Scientist: The target is sirohydrochlorin cobaltochelatase from Ignicoccus, with this sequence: MKILTVLLLVAHGSKNEKFNEMVLRVAMQLKRKAGKVYVGFLLGTPSVREAAEKAFAESDEVIVVPFFIAEGSHVVKDLKKEIEEVAKGSGKKVVFAKALGDHPLVVEALYQRFVEALRSSITS

The starting minibinder is: MSEEEKRAFIQKMKAELQKIKELAEKGGPSEELRSDFTRLYYNLYQMAFKKKFFKSEEEEEEFEDLLDEIYELFEEAEEREEKKKQ

The two are predicted to dock like this:
């Protein structure tokens, strides 16, 4: 059966593999919700180009989700340009989701981290 | 990568998977299980992007089945941890 839509999670990445493993863990959790998920890194393996090529090979549409707080950086613009080049070569649809920004769930996650730290400081 | 090296890599990954499964059956710490499954999945995931890694569709399907198994065990560890918080 042909996959209709793939979530392509793109992240900055790091030469420190443990950071890239964390991004992979997020992607594994997203797979439960979205079905098919690929991950690509600006700094790391696989690259954004490699992951995009595989995503477009397996689907009619790729929705790119940037694992970034901000959209306005040159990094996000370069990432979009690179993925658009791969999409153009494939003839398939690409849609870019917004970066995380001030999403209400980001606010909730930040607050929960604050509470966790507050509780640790009270009990120590 | 030679066929011998690929076979050795896959057997190593399967052996690691078996060790982690045994820890999970004994009730090992959910956070360590999540980390172990994630690392195993990541090591395999990276290999899928090497050119000429798969010589046949059957070989690729077997590799994807292994990834799916690791993913399912990761989800079980996630669910176990979520239930403890309730």
């Amino acid at each position: 059966m042909k996959i209709l839509t793939v979530l392509l999670l793109v992240a900055h990445g790091s030469k420190n593999e443990k950071f890239n493993e964390m991004v992979l863990r997020v992607a594994m959790q997203l797979k439960r919700k979205a079905g098919k998920v690929y991950v690509g890194f600006l700094l790391g393996t696989p690259s954004v180009r490699e992951a995009a090529e595989k995503a477009f090979a397996e689907s009619d549409e790729v929705i790119v989700v940037p694992f970034f707080i901000a959209e306005g950086s040159h990094v996000v613009k370069d990432l979009k340009k690179e993925i658009e080049e791969v999409a153009k070569g494939s003839g398939k649809k690409v849609v870019f989701a917004k970066a995380l920004g001030d999403h209400p769930l980001v606010v909730e996650a930040l607050y929960q981290r604050f509470v966790e730290a507050l509780r640790s400081s009270i009990t120590s | 990568m030679s066929e011998e090296e690929k076979r050795a890599f896959i057997q190593k990954m399967k052996a690691e998977l078996q060790k982690i499964k045994e820890l999970a059956e004994k009730g090992g710490p959910s956070e360590e299980l999540r980390s172990d499954f994630t690392r195993l999945y990541y090591n395999l995931y990276q290999m899928a992007f090497k050119k000429k890694f798969f010589k046949s569709e059957e070989e690729e399907e077997e590799f994807e089945d292994l990834l799916d198994e690791i993913y399912e065990l990761f989800e079980e560890a996630e669910e176990r941890e979520e239930k403890k918080k309730q």

Colleague: Every structure and binding outcome here is computed rather than measured.

Scientist: What happens with binder glutamate 31 to alanine and glutamate 75 to glutamine? Glu31 has no lasting target contact, while Glu75 lies against target Arg32.

Colleague: Computed binding goes down sharply, and no reliable complex emerges. Removing a negative charge beside Arg32 may hurt, but the edits aren't separated.

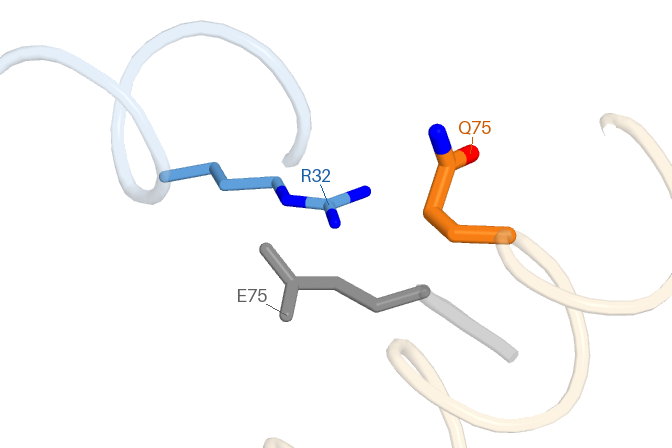
Glutamate 75 to glutamine beside target Arg32, with the old side chain gray, the new one orange and target residues blue. In every panel, a dashed line is a polar contact in that particular model; a bond that most other predictions lack is treated as absent in the text.

Scientist: And arginine 34 to threonine, tyrosine 42 to alanine and glutamate 75 to aspartate? Arg34 sits near the like-charged target Arg25. Tyr42 hydrogen-bonds to target Glu17 and covers Asn20, Glu21 and Leu24.

Colleague: The predicted effect is negative, with the binder's placement uncertain. Losing the broad ring is a plausible cause. We keep the starting sequence.

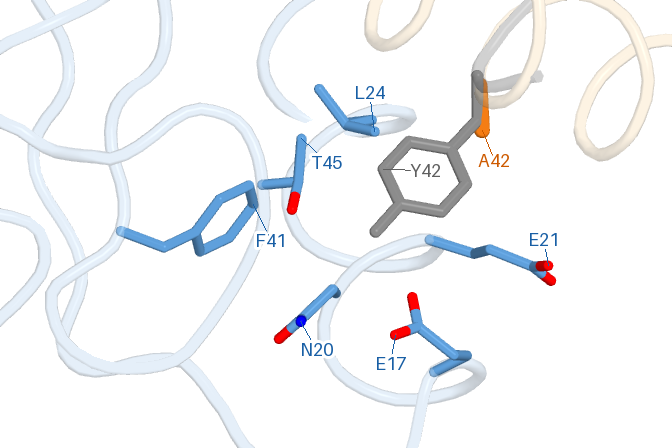
Tyrosine 42 to alanine, with target Glu17, Asn20, Glu21 and Leu24.

Scientist: What about alanine 48 to serine? The alanine only grazes target Lys54.

Colleague: Computed binding goes up, making this the working design. Serine also just grazes Lys54, so the contacts don't explain the gain, though a hydroxyl could suit a lysine neighbor.

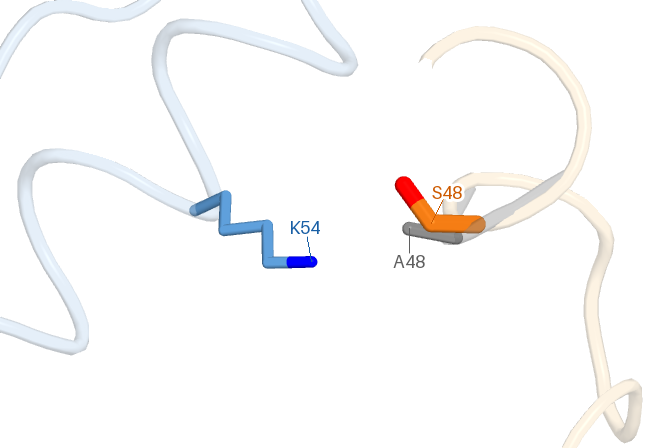
Alanine 48 to serine beside target Lys54.

Scientist: Then asparagine 43 to lysine with glutamate 60 to lysine? Neither holds a steady target contact in the working design.

Colleague: The predicted effect is positive, and both carry forward. Lys43 makes no stable contact, while Lys60 brushes target Glu58, perhaps a favorable charge match. Binder Arg39 gains a salt bridge to target Glu21, and binder Tyr42 reaches target Phe41 and Thr45.

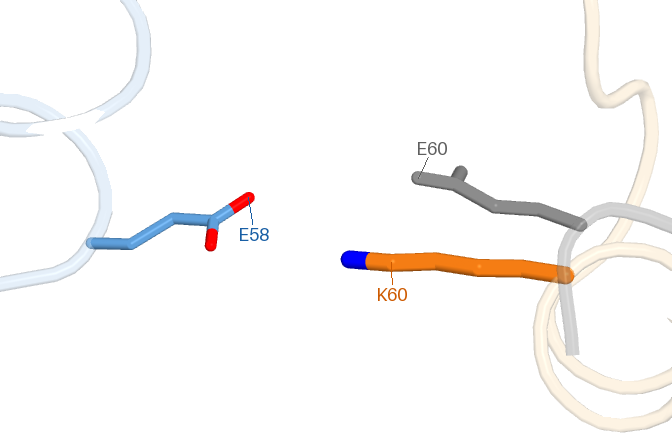
Glutamate 60 to lysine near target Glu58.

Scientist: How about tyrosine 42 to phenylalanine and arginine 80 to glutamate? Tyr42 now hydrogen-bonds to target Glu17 and the Thr45 backbone; Arg80 has no regular partner.

Colleague: Computed binding goes up, so both join the working design. Phe42 gives up those bonds but still rests on target Asn20, Glu21, Leu24 and Phe41, suggesting the ring matters more than the hydroxyl. Glu80 stays clear of the target, though its charge could contribute.

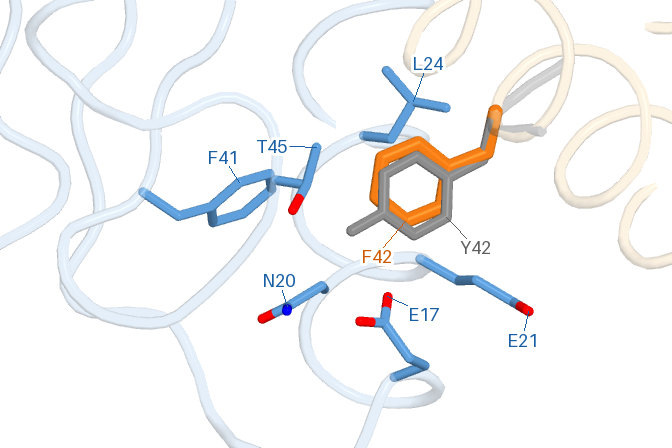
Tyrosine 42 to phenylalanine among target Glu17, Asn20, Glu21, Leu24, Phe41 and Thr45.

Scientist: Suppose we take serine 48 to aspartate and phenylalanine 74 to isoleucine? Ser48 now hydrogen-bonds to target Lys54, and Phe74, on the binder's third helix, covers target Arg25, Met28 and Gln29.

Colleague: The predicted effect is strongly negative, leaving no dependable pose. Aspartate might fit poorly despite its complementary charge, or isoleucine might cover too little of the target helix.

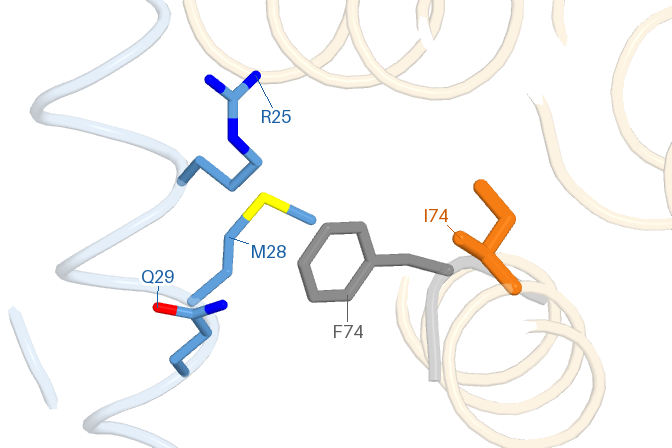
Phenylalanine 74 to isoleucine, overlaid on the working design's pose, with target Arg25, Met28 and Gln29.

Scientist: And serine 48 to aspartate with phenylalanine 74 to asparagine and glutamate 78 to asparagine? Glu78 hydrogen-bonds to target Gln29.

Colleague: Computed binding goes down steeply, again without a trustworthy arrangement. A small polar side chain probably replaces the ring poorly against target Met28, but both variants share Asp48, so the cause stays open.

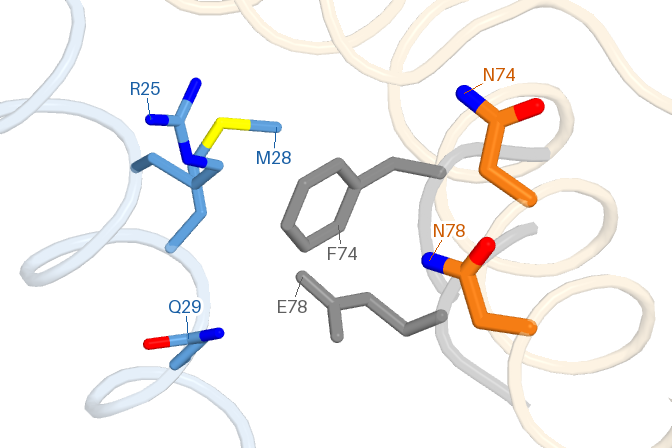
Phenylalanine 74 to asparagine and glutamate 78 to asparagine, overlaid on the working design's pose, with target Arg25, Met28 and Gln29.

Scientist: What does phenylalanine 42 to alanine do alone? That ring spans target Asn20, Glu21, Leu24 and Phe41.

Colleague: It has a large negative predicted effect. Alanine hardly reaches Glu21 and Leu24, and binder Tyr45 and Phe49 both lose target Tyr38. The ring apparently helps seat the binder's whole second helix.

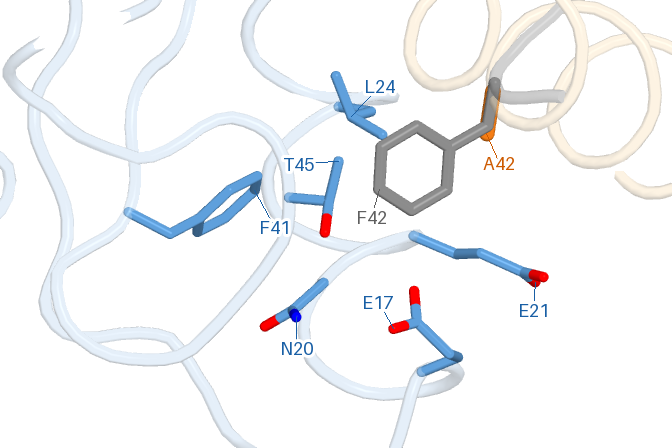
Phenylalanine 42 to alanine, with target Asn20, Glu21, Leu24 and Phe41.

Scientist: What if those two rings change together, phenylalanine 42 to leucine and phenylalanine 74 to isoleucine?

Colleague: Computed binding goes down a long way. Leu42 misses target Phe41, and Ile74 retains only target Met28. Being hydrophobic seems insufficient; these sites probably need a ring's reach, though either edit could dominate.

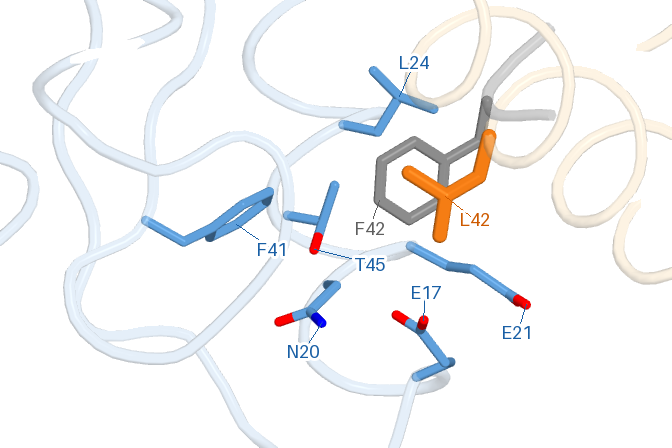
Phenylalanine 42 to leucine, with target Asn20, Glu21, Leu24 and Phe41.

Scientist: And tyrosine 45 to aspartate? The tyrosine nestles against target Leu24, Tyr38, Val39 and Pro46, hydrogen-bonding to the Val39 backbone.

Colleague: The predicted effect is heavily negative, and the binder finds no convincing position. A short, charged side chain likely neither fills this largely nonpolar site nor reaches that backbone.

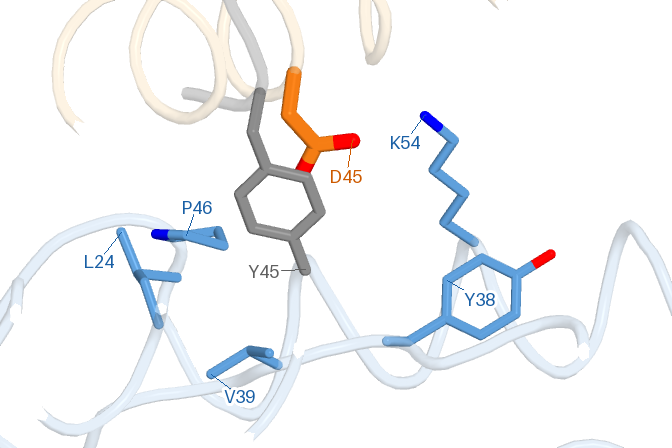
Tyrosine 45 to aspartate, with target Leu24, Tyr38, Val39 and Pro46.

Scientist: How does phenylalanine 49 to valine fare? Phe49 touches target Tyr38, Pro46, Glu50, Ala51 and Lys54.

Colleague: Down goes computed binding. Valine keeps only Pro46 and Glu50, and binder Ser48 loses a hydrogen bond to Lys54. Valine seems too short to span the patch.

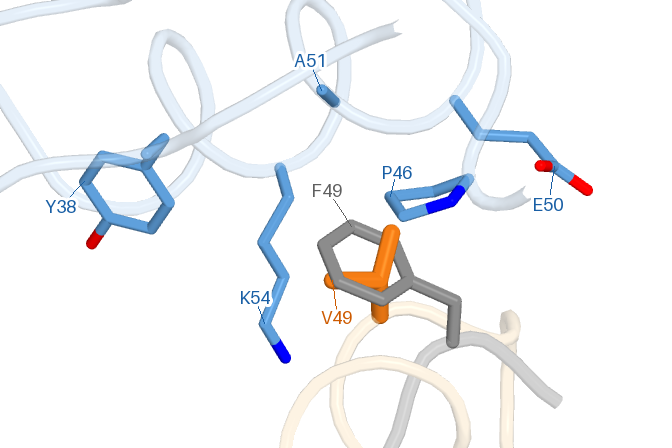
Phenylalanine 49 to valine, with target Tyr38, Pro46, Glu50, Ala51 and Lys54.

Scientist: What about tyrosine 45 to tryptophan and glutamate 78 to tryptophan? These residues hydrogen-bond to the target's Val39 backbone and Gln29, respectively.

Colleague: Computed binding goes down markedly, with no credible complex. Tryptophan may crowd site 45 and cannot reproduce tyrosine's hydroxyl, although Trp78 could also be responsible.

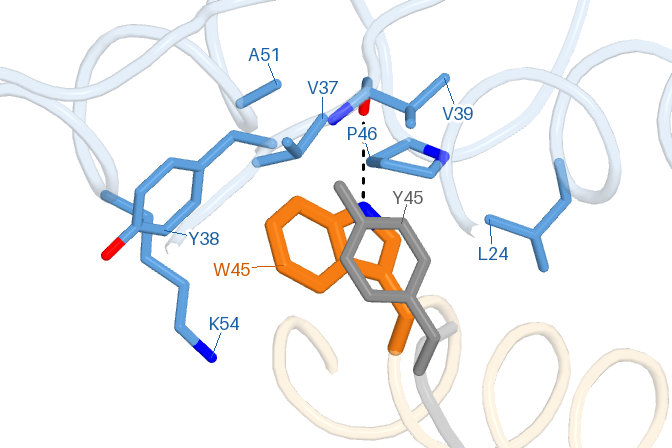
Tyrosine 45 to tryptophan, with target Leu24, Tyr38, Val39 and Pro46.

Scientist: Then phenylalanine 42 to isoleucine with glutamate 75 to glutamine? Phe42 covers the patch around target Leu24, and Glu75 now forms a salt bridge with target Arg32.

Colleague: The predicted effect is large and negative. Ile42 touches only Leu24, and Gln75 meets Arg32 without the charge pairing. The shrunken coverage at 42 fits the alanine result, but both edits may contribute.

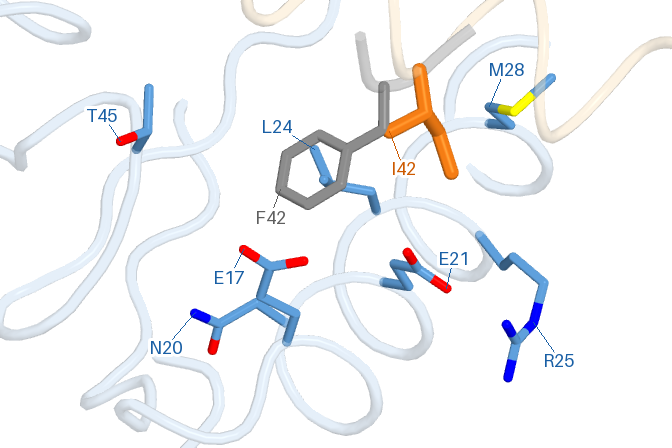
Phenylalanine 42 to isoleucine, with target Asn20, Glu21 and Leu24.

Scientist: And arginine 39 to tyrosine, phenylalanine 42 to tyrosine and glutamate 78 to methionine? Arg39 pairs with target Glu21, near the like-charged Lys18. Phe42 touches target Phe41, and Glu78 bonds to target Gln29.

Colleague: Computed binding goes down substantially. Tyr42 regains target Glu17 but misses Phe41, while Tyr39 and Met78 merely lean on Glu21 and Gln29. Earlier working designs tolerate Tyr42, so the lost salt bridge and hydrogen bond are likelier suspects.

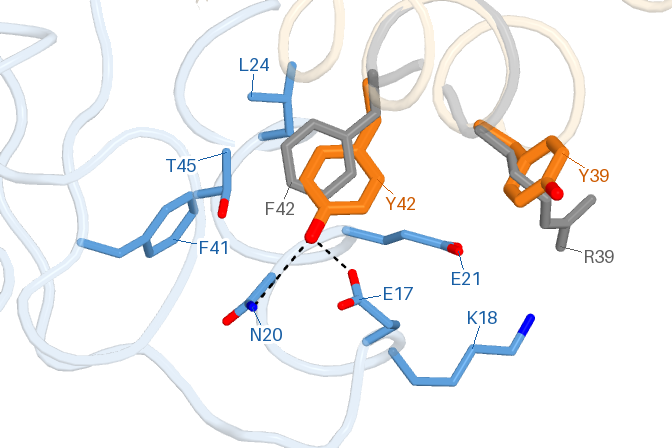
Phenylalanine 42 to tyrosine and arginine 39 to tyrosine, with target Glu17, Lys18, Glu21 and Phe41.

Scientist: What about arginine 39 to glutamine and lysine 60 to glutamate? Both currently make salt bridges, to target Glu21 and Glu58 respectively.

Colleague: A strongly negative effect is predicted. Gln39 scarcely meets Glu21, and Glu60 pairs with target Lys54 but sits near the like-charged Glu58. The new pairing apparently doesn't compensate for those lost.

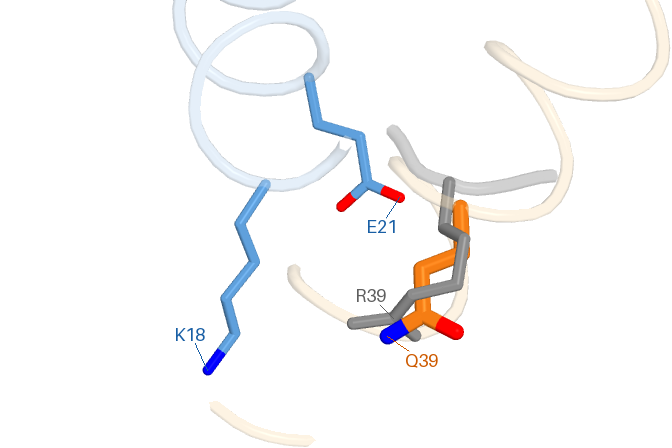
Arginine 39 to glutamine, with target Lys18 and Glu21.

Scientist: And glutamine 46 to methionine? Gln46 lies on target Thr45 and hydrogen-bonds to its backbone.

Colleague: Computed binding goes down by a wide margin. Methionine still touches Thr45 but loses the bond, and binder Tyr45 and Phe49 slip off target Tyr38. The amide probably secures this part of the helix to the target loop.

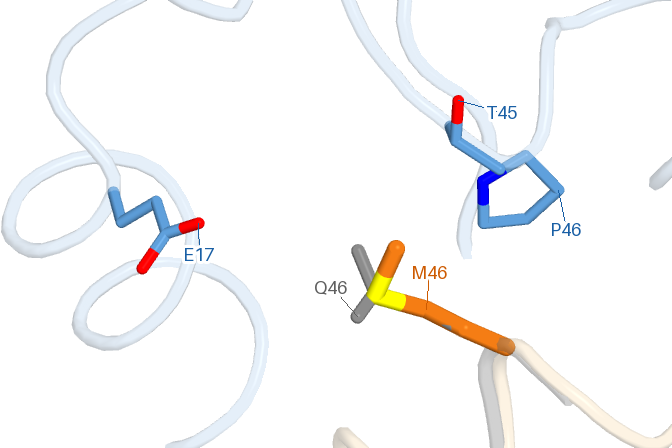
Glutamine 46 to methionine, with target Glu17, Thr45 and Pro46.

Scientist: How about threonine 38 to serine, tyrosine 71 to tryptophan and glutamate 75 to isoleucine? Thr38 touches target Arg25 and Met28. Tyr71 lies on target Met28 and Lys31, bonding to the Met28 and Arg32 backbones, and Glu75 pairs with Arg32.

Colleague: The predicted effect is positive, and all are kept. Ser38 retains only Arg25. Trp71 keeps the Met28 backbone bond and spreads across Met28, Lys31 and Arg32, while Ile75 also rests on Arg32. Broader nonpolar coverage may explain the gain, though no edit is isolated. Evidently position 75 needn't be acidic here, perhaps because binder Glu79 pairs with Arg32.

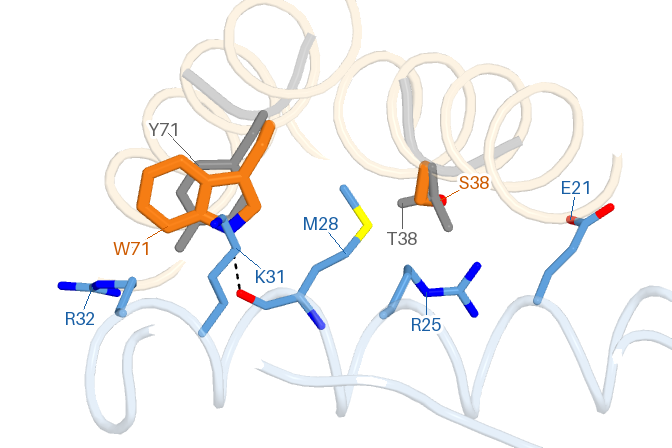
Tyrosine 71 to tryptophan and threonine 38 to serine, with target Glu21, Arg25, Met28, Lys31 and Arg32.

Scientist: Which design is best overall?

Colleague: That one, with computed binding far above the start's. Its sequence is: MSEEEKRAFIQKMKAELQKIKELAEKGGPSEELRSDFSRLYFKLYQMSFKKKFFKSEEEKEEFEDLLDEIWELFIEAEEEEEKKKQ

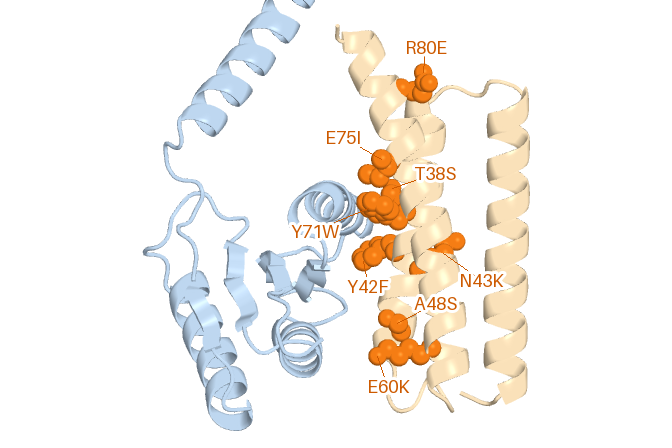
The whole final complex, target pale blue and binder pale orange, with side chains that differ from the start as orange spheres.

Scientist: So what does this target want from a binder?

Colleague: The predictions favor aromatic rings along the binder's second helix: Phe42 over target Leu24 and Phe41, Tyr45 bonding to the target's Val39 backbone, and Phe49 spanning target Tyr38 to Lys54. Among them belong polar residues, Gln46 for the target's Thr45 backbone and Ser48 for its Lys54.

With less certainty, since those edits come in groups, they favor binder Trp71, Phe74 and Ile75 against the target helix from Arg25 to Arg32, and positive charges at binder positions 39 and 60 facing target Glu21 and Glu58. They argue against shrinking the rings at 42 and 49, putting aspartate at 45, or trading the amide at 46 for methionine.